Edits to an antibody Fv against a BolA/IbaG family protein

Target, a BolA/IbaG family iron-sulfur metabolism protein from Myxococcota: MSAEAIAKQLHDAVVAKLPDAKVEVEIGSPGHFTLTVTSGAFAGKTPVAKQRLVYSSISHLMAGDAAPVHAIDRLSTLLPEA

Starting Fv, numbered sequentially along each chain: VH: EVQLQQSGPVLVKPGASVKISCKASGYTFLFFIMHWVRQSNGKSLEWIGRILPVLDEISYKHNFKDKASLTVDKSSSTAYMELHSLTSEDSAVYYCARNRLEYWGQGTTLTVSS VL: QAVVTQESALTTSPGETVTLTCRSSTGIDPDKNTVNWVQEKPDHLFTGLIAGTSGRIPGVPARFSGSLIGDKAALTITGAQTEDEAIYFCALGVGKSYVFGGGTKLTVL

The predicted pose of the binder on its target:
Amino acid sequence: MSAEAIAKQLHDAVVAKLPDAKVEVEIGSPGHFTLTVTSGAFAGKTPVAKQRLVYSSISHLMAGDAAPVHAIDRLSTLLPEA
Amino acid sequence: EVQLQQSGPVLVKPGASVKISCKASGYTFLFFIMHWVRQSNGKSLEWIGRILPVLDEISYKHNFKDKASLTVDKSSSTAYMELHSLTSEDSAVYYCARNRLEYWGQGTTLTVSS
Amino acid sequence: QAVVTQESALTTSPGETVTLTCRSSTGIDPDKNTVNWVQEKPDHLFTGLIAGTSGRIPGVPARFSGSLIGDKAALTITGAQTEDEAIYFCALGVGKSYVFGGGTKLTVL
């Protein structure tokens, strides 16, 4: 499976949980990705709560050693511009 | 540089519990799985379980479900394994290892002796 | 339930190519399994070498490579060096868990 196909799976998984989200996926070394997620769902949440919300949407892609995503090197959680 | 620093050696009697620590530095602790592994008789390696700190999501090998309890302290970037109801068969060197086993702690020797 | 088997010991010489193997009683299915390779040096010094069957971990010398050869995973050291004398474990990824082989003691004379 190509890195681009895995990046699309990450994008789609986040949007499935956060339908308003704008998701940017940067491909790093094999199995490594950087995510930037913009969503109104982050309003009023602590930094850890925002990270948990995103991770819960993608944890199935990281489950087990054969899973396509090995690590998220950086996660940015942003609010939409008002 | 990634470092995993484990707590020191432990000598306990049968029936006791012990808590082993693994302090992580050099990376974002929350985002990487921490595995626990033991080495018995100086050779055999056995996977115990894993935790994803950001979700507190834990999986155990079946025979360790009642033996081990995995936790993390997110503020100190430290993973913990508590071992319960110890017997001499639990004497081993216990390791934490990150993600796909790329980085390992120095090991914690546990001796259970009457 | 998988039993993972490695050679107990191998001997090589500096400059030679040596291949360590790792087999599973349940087979290695590349769609469901991966094989990681880990090096143990004296005083319990463990270092990851290969993840995902063939992926060299950053910082690991290029002489180390991982592959599947037939029904076995293989760690190949191309141009072995004296500092490669160590015990090498394979770890079979099964779901969220690992099953380790018994380790291969590599001697470089």
């Amino acid at each position: 499976m190509s890195a681009e196909a895995i990046a699309k799976q990450l994008h789609d998984a986040v949007v499935a949980k956060l339908p308003d989200a704008k998701v940017e996926v940067e491909i790093g070394s094999p199995g490594h990705f950087t995510l930037t997620v913009t969503s109104g769902a982050f309003a009023g949440k602590t930094p850890v709560a925002k990270q948990r919300l995103v991770y819960s949407s993608i944890s199935h892609l990281m489950a087990g050693d054969a899973a396509p995503v090995h690590a998220i090197d950086r996660l940015s959680t942003l609010l939409p511009e008002a | 540089e990634v470092q995993l620093q484990q707590s020191g050696p432990v000598l306990v009697k049968p029936g006791a519990s012990v808590k082993i620590s693994c302090k992580a530095s050099g990376y974002t602790f929350l985002f990487f799985i921490m595995h626990w592994v033991r080495q018995s008789n100086g050779k055999s390696l056995e996977w115990i379980g894993r935790i994803l700190p950001v979700l507190d999501e834990i999986s155990y090998k079946h025979n360790f479900k009642d033996k081990a309890s995995l936790t993390v302290d997110k503020s100190s970037s430290t993973a913990y394994m508590e071992l319960h109801s110890l017997t001499s068969e639990d004497s081993a060197v216990y390791y934490c290892a990150r993600n796909r086993l790329e980085y390992w702690g120095q090991g914690t020797t546990l001796t259970v002796s009457s | 339930q998988a039993v993972v088997t490695q050679e107990s010991a191998l001997t090589t010489s500096p400059g030679e190519t040596v291949t360590l193997t790792c087999r599973s009683s349940t087979g290695i299915d590349p769609d469901k399994n991966t094989v990681n390779w880990v090096q143990e040096k004296p005083d319990h010094l463990f270092t990851g070498l290969i993840a995902g069957t063939s992926g060299r971990i950053p910082g690991v010398p290029a002489r180390f490579s991982g592959s599947l050869i037939g029904d076995k995973a293989a760690l190949t050291i191309t141009g072995a060096q004296t500092e490669d004398e160590a015990i090498y474990f394979c770890a079979l990824g099964v779901g969220k868990s690992y099953v380790f082989g018994g380790g291969t003691k590599l001697t470089v004379l």

Every structure and outcome here was computed, and nothing was measured at the bench.

1. The light-chain p.Gly95Asp substitution reduced predicted affinity for the target. In CDR-L3, Gly95 had made a backbone-to-backbone hydrogen bond with target Asp65. The variant could not be docked reliably, so its contacts were unknown, but a new carboxylate so near an acidic residue was probably unwelcome.

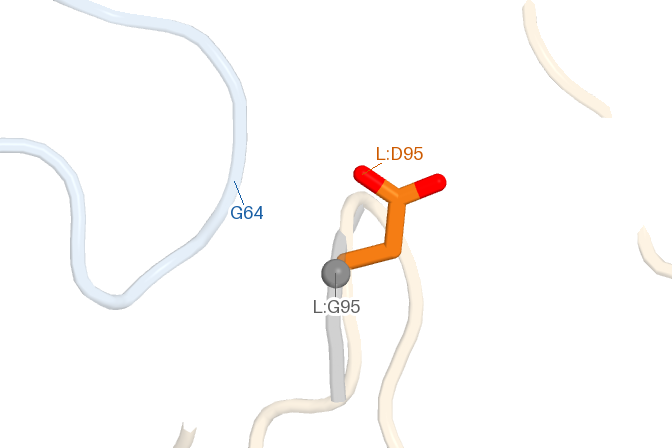
Light-chain p.Gly95Asp beside target Gly64, with the old residue in gray, the new in orange and the target's in blue. In every panel, a dashed line is a polar contact in that particular model; a bond that most other predictions lack is treated as absent in the text.

2. With heavy-chain p.Phe31Met, modelled affinity appeared lower than that of the working design. Phe31, in CDR-H1, had rested against target Gln51 and Tyr55 on a helix and Leu75 on a strand. Methionine gave no dependable binding geometry, suggesting that a flexible hydrophobic chain could not replace a flat, rigid ring.

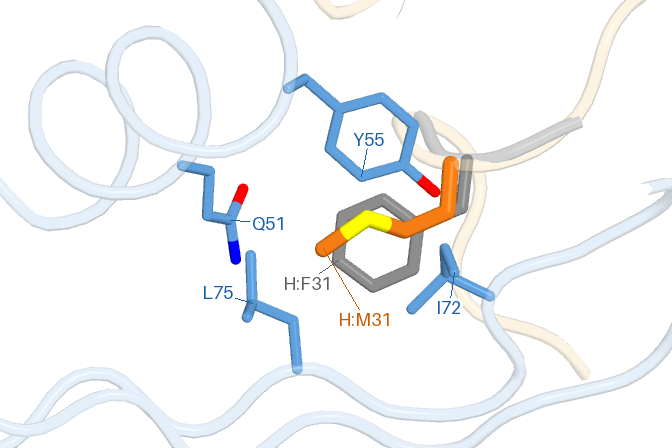
Heavy-chain p.Phe31Met with target Gln51, Tyr55, Ile72 and Leu75.

3. In the heavy-chain p.Phe31Lys variant, the binder's predicted hold was weaker, and its placement was uncertain. Lysine removed the same ring and brought a charge to the largely nonpolar surface of target Tyr55 and Leu75. Since uncharged methionine had also fared worse, loss of the ring was the simplest shared explanation.

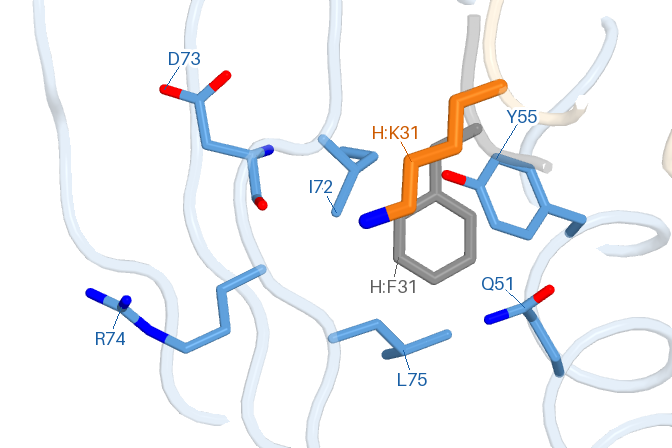
Heavy-chain p.Phe31Lys with target Gln51, Tyr55, Ile72, Asp73, Arg74 and Leu75.

4. Heavy-chain p.Leu55Ile, p.Asp56Asn and p.Asn99Ser together gave a large loss of predicted affinity and no trustworthy complex. In CDR-H2, Leu55 had lain against target Arg52 and Tyr55, and Asp56 had formed a salt bridge with Arg52. In CDR-H3, Asn99 had hydrogen-bonded to the backbone of target His70. Neutral asparagine could not keep the salt bridge, and serine may have been too short to reach, but no edit could be blamed individually.

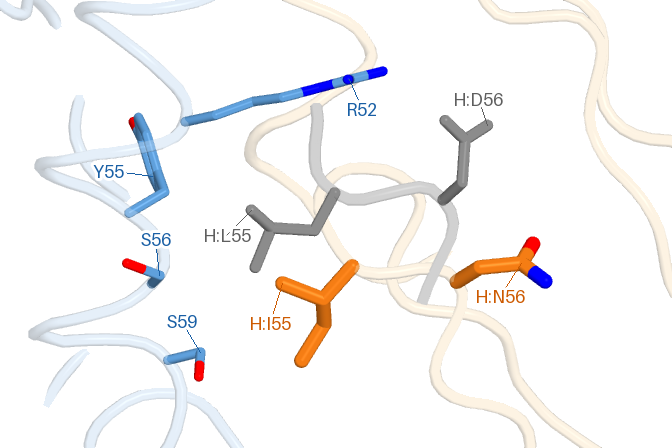
Heavy-chain p.Leu55Ile and p.Asp56Asn with target Arg52, Tyr55, Ser56 and Ser59.

5. Combining heavy-chain p.Arg50Trp and p.Arg100His with light-chain p.Lys32Val sharply reduced computed affinity, leaving the binding mode unresolved. Heavy-chain Arg50 had only grazed target Met62 through Gly64, as light-chain Lys32 had target Ala66. Arg100 in CDR-H3 was far more involved: it formed a salt bridge with target Asp65, hydrogen-bonded to that residue's backbone, and both bonded to and leaned on target His70. Shorter, mostly neutral histidine was the likeliest culprit, though it was not tested alone.

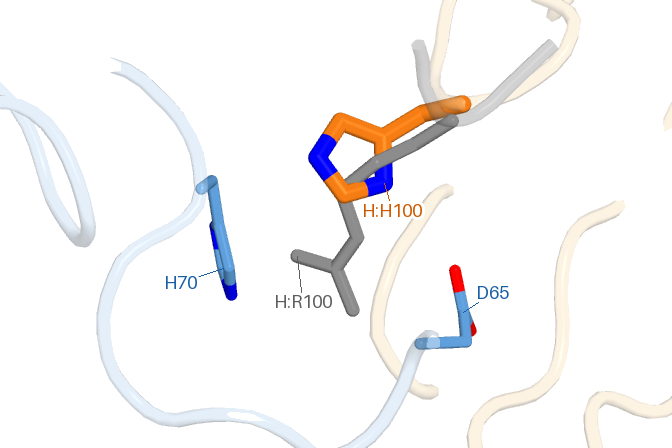
Heavy-chain p.Arg100His, overlaid on the earlier design's pose, with target Asp65 and His70.

6. The variant carrying heavy-chain p.Val54Ala and p.Leu55Phe with light-chain p.Gly95Ile seemed to have lower predicted affinity than the working design. Heavy-chain Val54 had sat against target Gln51, Arg52 and Tyr55, with a backbone hydrogen bond to Arg52. No credible arrangement emerged for the variant. Alanine may have underfilled that spot, phenylalanine may have crowded the helix, or isoleucine may have disturbed the light-chain backbone bond to target Asp65.

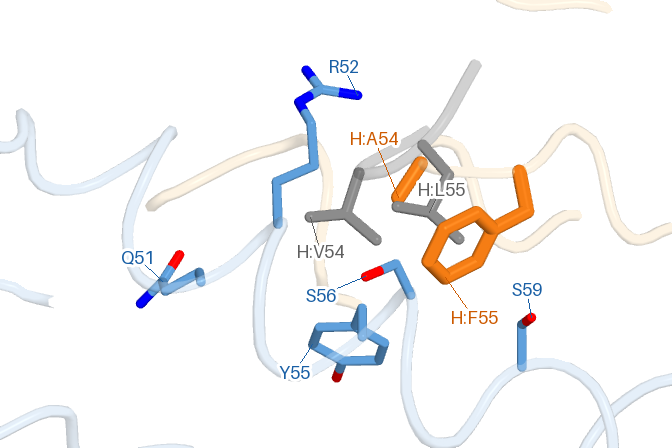
Heavy-chain p.Val54Ala and p.Leu55Phe with target Gln51, Arg52, Tyr55, Ser56 and Ser59.

7. With heavy-chain p.Phe32Tyr and p.Arg100Leu plus light-chain p.Asn33Gly, the expected hold was much weaker, and the Fv could not be positioned with any certainty. Heavy-chain Phe32 had covered target Ala71, while light-chain Asn33 merely brushed target Ala66. Leucine could supply neither arginine's charge nor its side-chain hydrogen bonds to target Asp65 and His70. That was a plausible cause, although the added tyrosine hydroxyl or the more flexible glycine could have contributed.

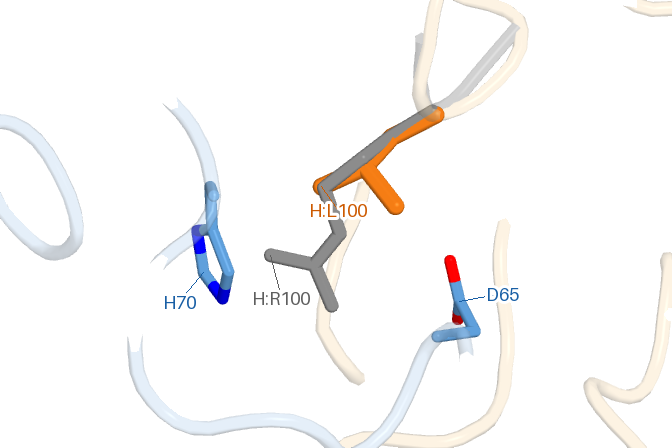
Heavy-chain p.Arg100Leu, superimposed on the earlier design's pose, with target Asp65 and His70.

8. Light-chain p.Lys32Asn led to a loss of predicted affinity and an ill-defined complex. This CDR-L1 lysine had made only glancing contact with target Ala66, so the contacts did not explain the result. Its positive charge may have helped at a distance, given the nearby target Asp65.

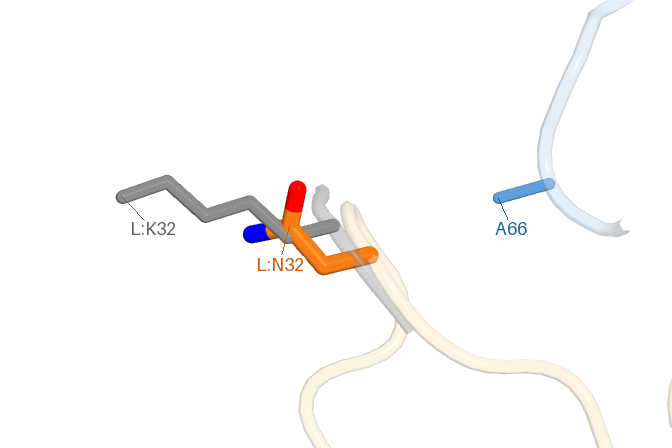
Light-chain p.Lys32Asn with target Ala66.

9. The light-chain p.Thr34Asn substitution greatly reduced modelled affinity. Thr34, also in CDR-L1, had hydrogen-bonded to target Asp65 and nestled against Asp65 and Ala66. Asparagine can donate hydrogen bonds too, yet no reliable docking was found. Presumably its longer amide did not fit where a compact hydroxyl had.

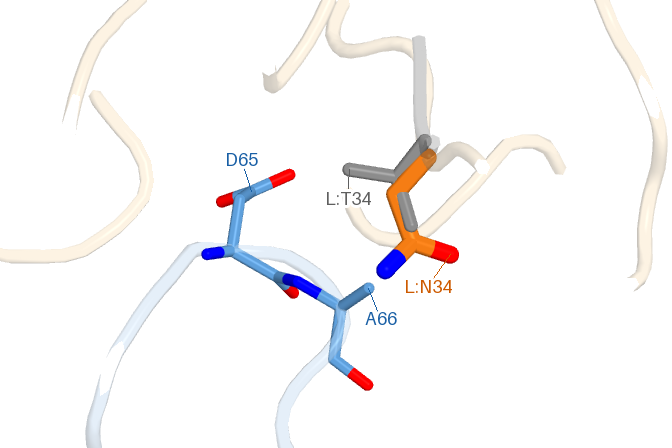
Light-chain p.Thr34Asn, laid onto the earlier design's pose, with target Asp65 and Ala66.

10. With heavy-chain p.Val54Ile, predicted affinity appeared far higher than that of the working design. Isoleucine kept valine's contacts with target Gln51, Arg52 and Tyr55, including the backbone hydrogen bond to Arg52. Elsewhere, light-chain Asn36 gained a hydrogen bond to target Asp65. The extra methylene probably filled the space against the helix better while preserving the branched shape, and may have settled the whole Fv. This variant became the working design.

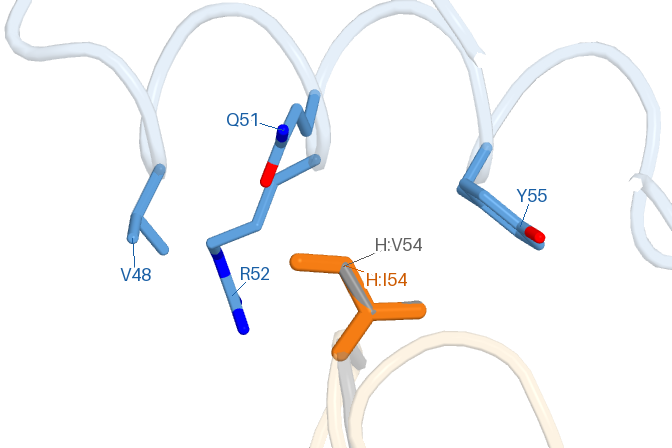
Heavy-chain p.Val54Ile with target Val48, Gln51, Arg52 and Tyr55.

11. In the variant with heavy-chain p.Phe31Ser, p.Arg50Lys and p.Arg100Lys, the computed hold was far weaker and the orientation doubtful. Serine gave up the ring that met target Gln51, Tyr55 and Leu75. Both lysines preserved charge, but Lys100 lacked the broad guanidinium that had probably let arginine engage target Asp65 and His70 at once. Arg50 had been marginal to the interface, so the other edits were the stronger suspects.

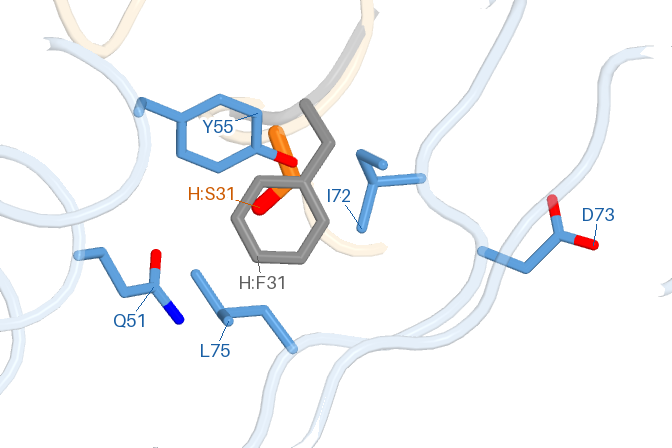
Heavy-chain p.Phe31Ser with target Gln51, Tyr55, Ile72, Asp73 and Leu75.

12. Heavy-chain p.Phe32His brought a large drop in predicted affinity. Where phenylalanine had pressed on target Ala71, histidine only skimmed Ala71, Ile72 and Asp73. The hydrogen bonds from heavy-chain Asn99 to the target His70 backbone and from light-chain Asn36 to target Asp65 also disappeared. The larger, nonpolar ring had apparently helped seat the binder on this loop, supporting polar contacts beyond its own.

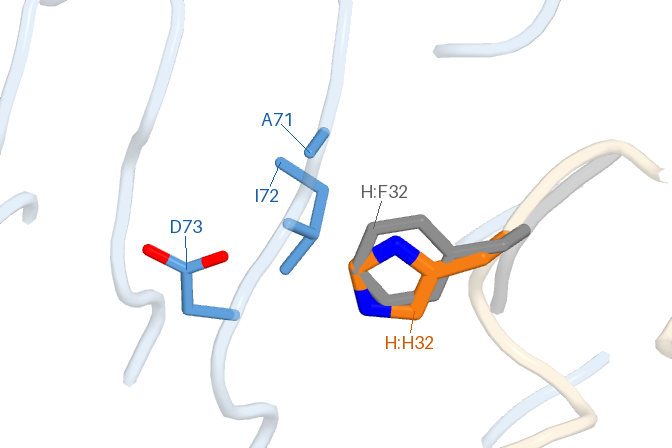
Heavy-chain p.Phe32His with target Ala71, Ile72 and Asp73.

13. Heavy-chain p.Phe31Ile and p.Phe32Asn with light-chain p.Thr34Val severely reduced expected affinity, and no convincing complex formed in the prediction. The heavy-chain edits removed the rings that had faced target Tyr55 and Ala71. Valine kept threonine's shape but lacked the hydroxyl for bonding to target Asp65. Each position had already proved sensitive on its own, so any or all could have mattered.

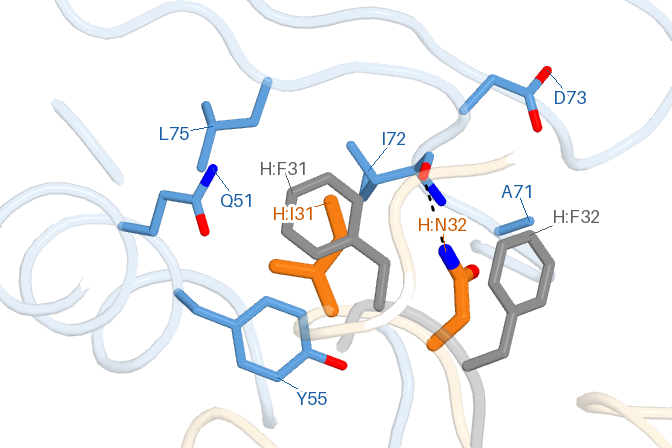
Heavy-chain p.Phe31Ile and p.Phe32Asn with target Gln51, Tyr55, Ala71, Ile72, Asp73 and Leu75.

14. With light-chain p.Pro30Ile, p.Asp31Thr and p.Thr34Ser, predicted affinity seemed about the same as that of the working design, which was retained. Position 30 made no lasting target contact before or after, and position 31 lost only a faint touch on target Ala66. Ser34 preserved both the hydrogen bond to target Asp65 and the fit against Asp65 and Ala66. Set beside asparagine and valine, this suggested that a small hydroxyl side chain was what the position needed.

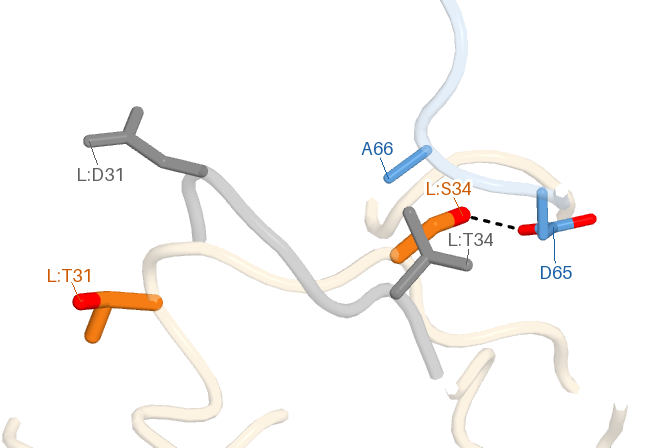
Light-chain p.Thr34Ser and p.Asp31Thr with target Asp65 and Ala66.

15. In the variant combining heavy-chain p.Ile33Phe and p.Leu52Phe with light-chain p.Gly55Asp, the modelled hold was stronger. Heavy-chain Leu52, in CDR-H2, had scarcely reached target Tyr55, whereas Phe52 lay firmly against both Tyr55 and Met62, good partners for an aromatic ring. Heavy-chain position 33 still only grazed target Met62, and light-chain position 55, in CDR-L2, still had no steady contact. Heavy-chain Arg100 lost its hydrogen bond to the target Asp65 backbone but kept the salt bridge. Phe52 was the most plausible source of the gain, though it was never isolated. All three edits passed into the working design.

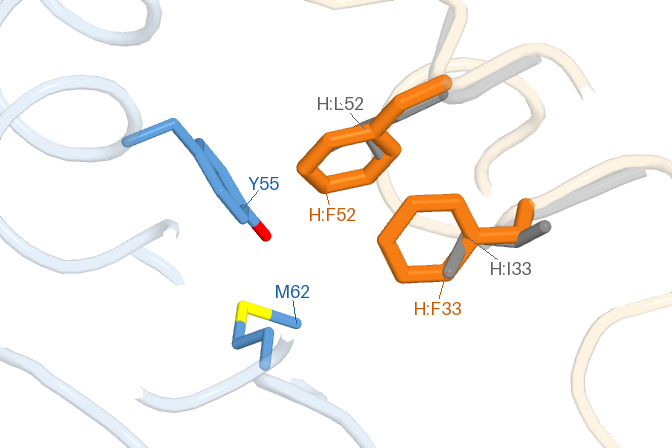
Heavy-chain p.Leu52Phe and p.Ile33Phe with target Tyr55 and Met62.

16. Heavy-chain p.Phe33Tyr and p.Ile54Val with light-chain p.Thr34Ser produced a large loss of predicted affinity. Heavy-chain Tyr33 made fuller contact with target Met62, and Val54 touched the same residues as isoleucine had. Light-chain Ser34 kept its hydrogen bond to target Asp65 but this time lost the close fit against Asp65 and Ala66. Reversing the valuable edit of trial 10 was the likeliest cause, although the other changes could not be cleared.

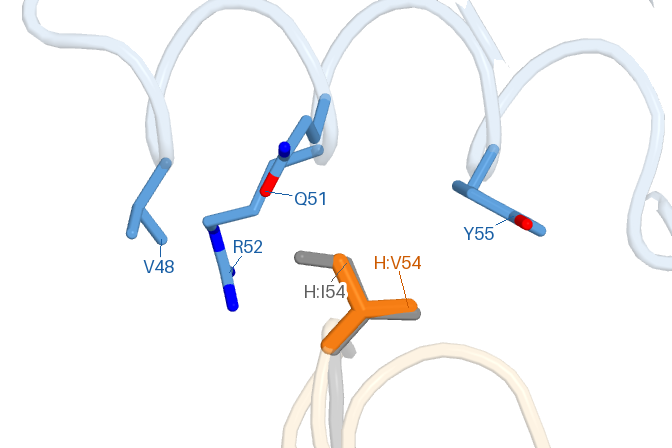
Heavy-chain p.Ile54Val with target Val48, Gln51, Arg52 and Tyr55.

The best design was that of trial 15, carrying heavy-chain p.Ile33Phe, p.Leu52Phe and p.Val54Ile and light-chain p.Gly55Asp. It was predicted to bind far better than the start, through a confidently modelled interface.

Final sequence: VH: EVQLQQSGPVLVKPGASVKISCKASGYTFLFFFMHWVRQSNGKSLEWIGRIFPILDEISYKHNFKDKASLTVDKSSSTAYMELHSLTSEDSAVYYCARNRLEYWGQGTTLTVSS VL: QAVVTQESALTTSPGETVTLTCRSSTGIDPDKNTVNWVQEKPDHLFTGLIAGTSDRIPGVPARFSGSLIGDKAALTITGAQTEDEAIYFCALGVGKSYVFGGGTKLTVL

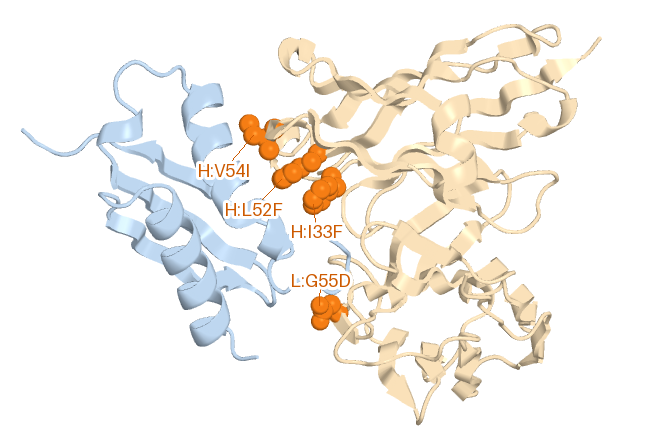
The final complex, with the target in pale blue, the binder in pale orange and side chains that differ from the start as orange spheres.

Around target Gln51, Arg52, Tyr55, Met62 and Leu75, the predictions favored substantial hydrophobic side chains: heavy-chain Phe31, Ile54 rather than valine and, less certainly, Phe52. Heavy-chain Leu55 and the Asp56 salt bridge to target Arg52 completed that patch, though neither was tested alone. Over target Ala71, they favored the nonpolar ring of heavy-chain Phe32.

At target Asp65 and His70, the predictions favored closely fitted polar groups: heavy-chain Arg100 and Asn99, light-chain Tyr98, a small hydroxyl at light-chain position 34, preferably threonine, and glycine at light-chain position 95. They argued against replacing either heavy-chain Phe31 or Phe32, putting acid or bulk beside target Asp65, or removing the positive charges near it, including that of the peripheral light-chain Lys32.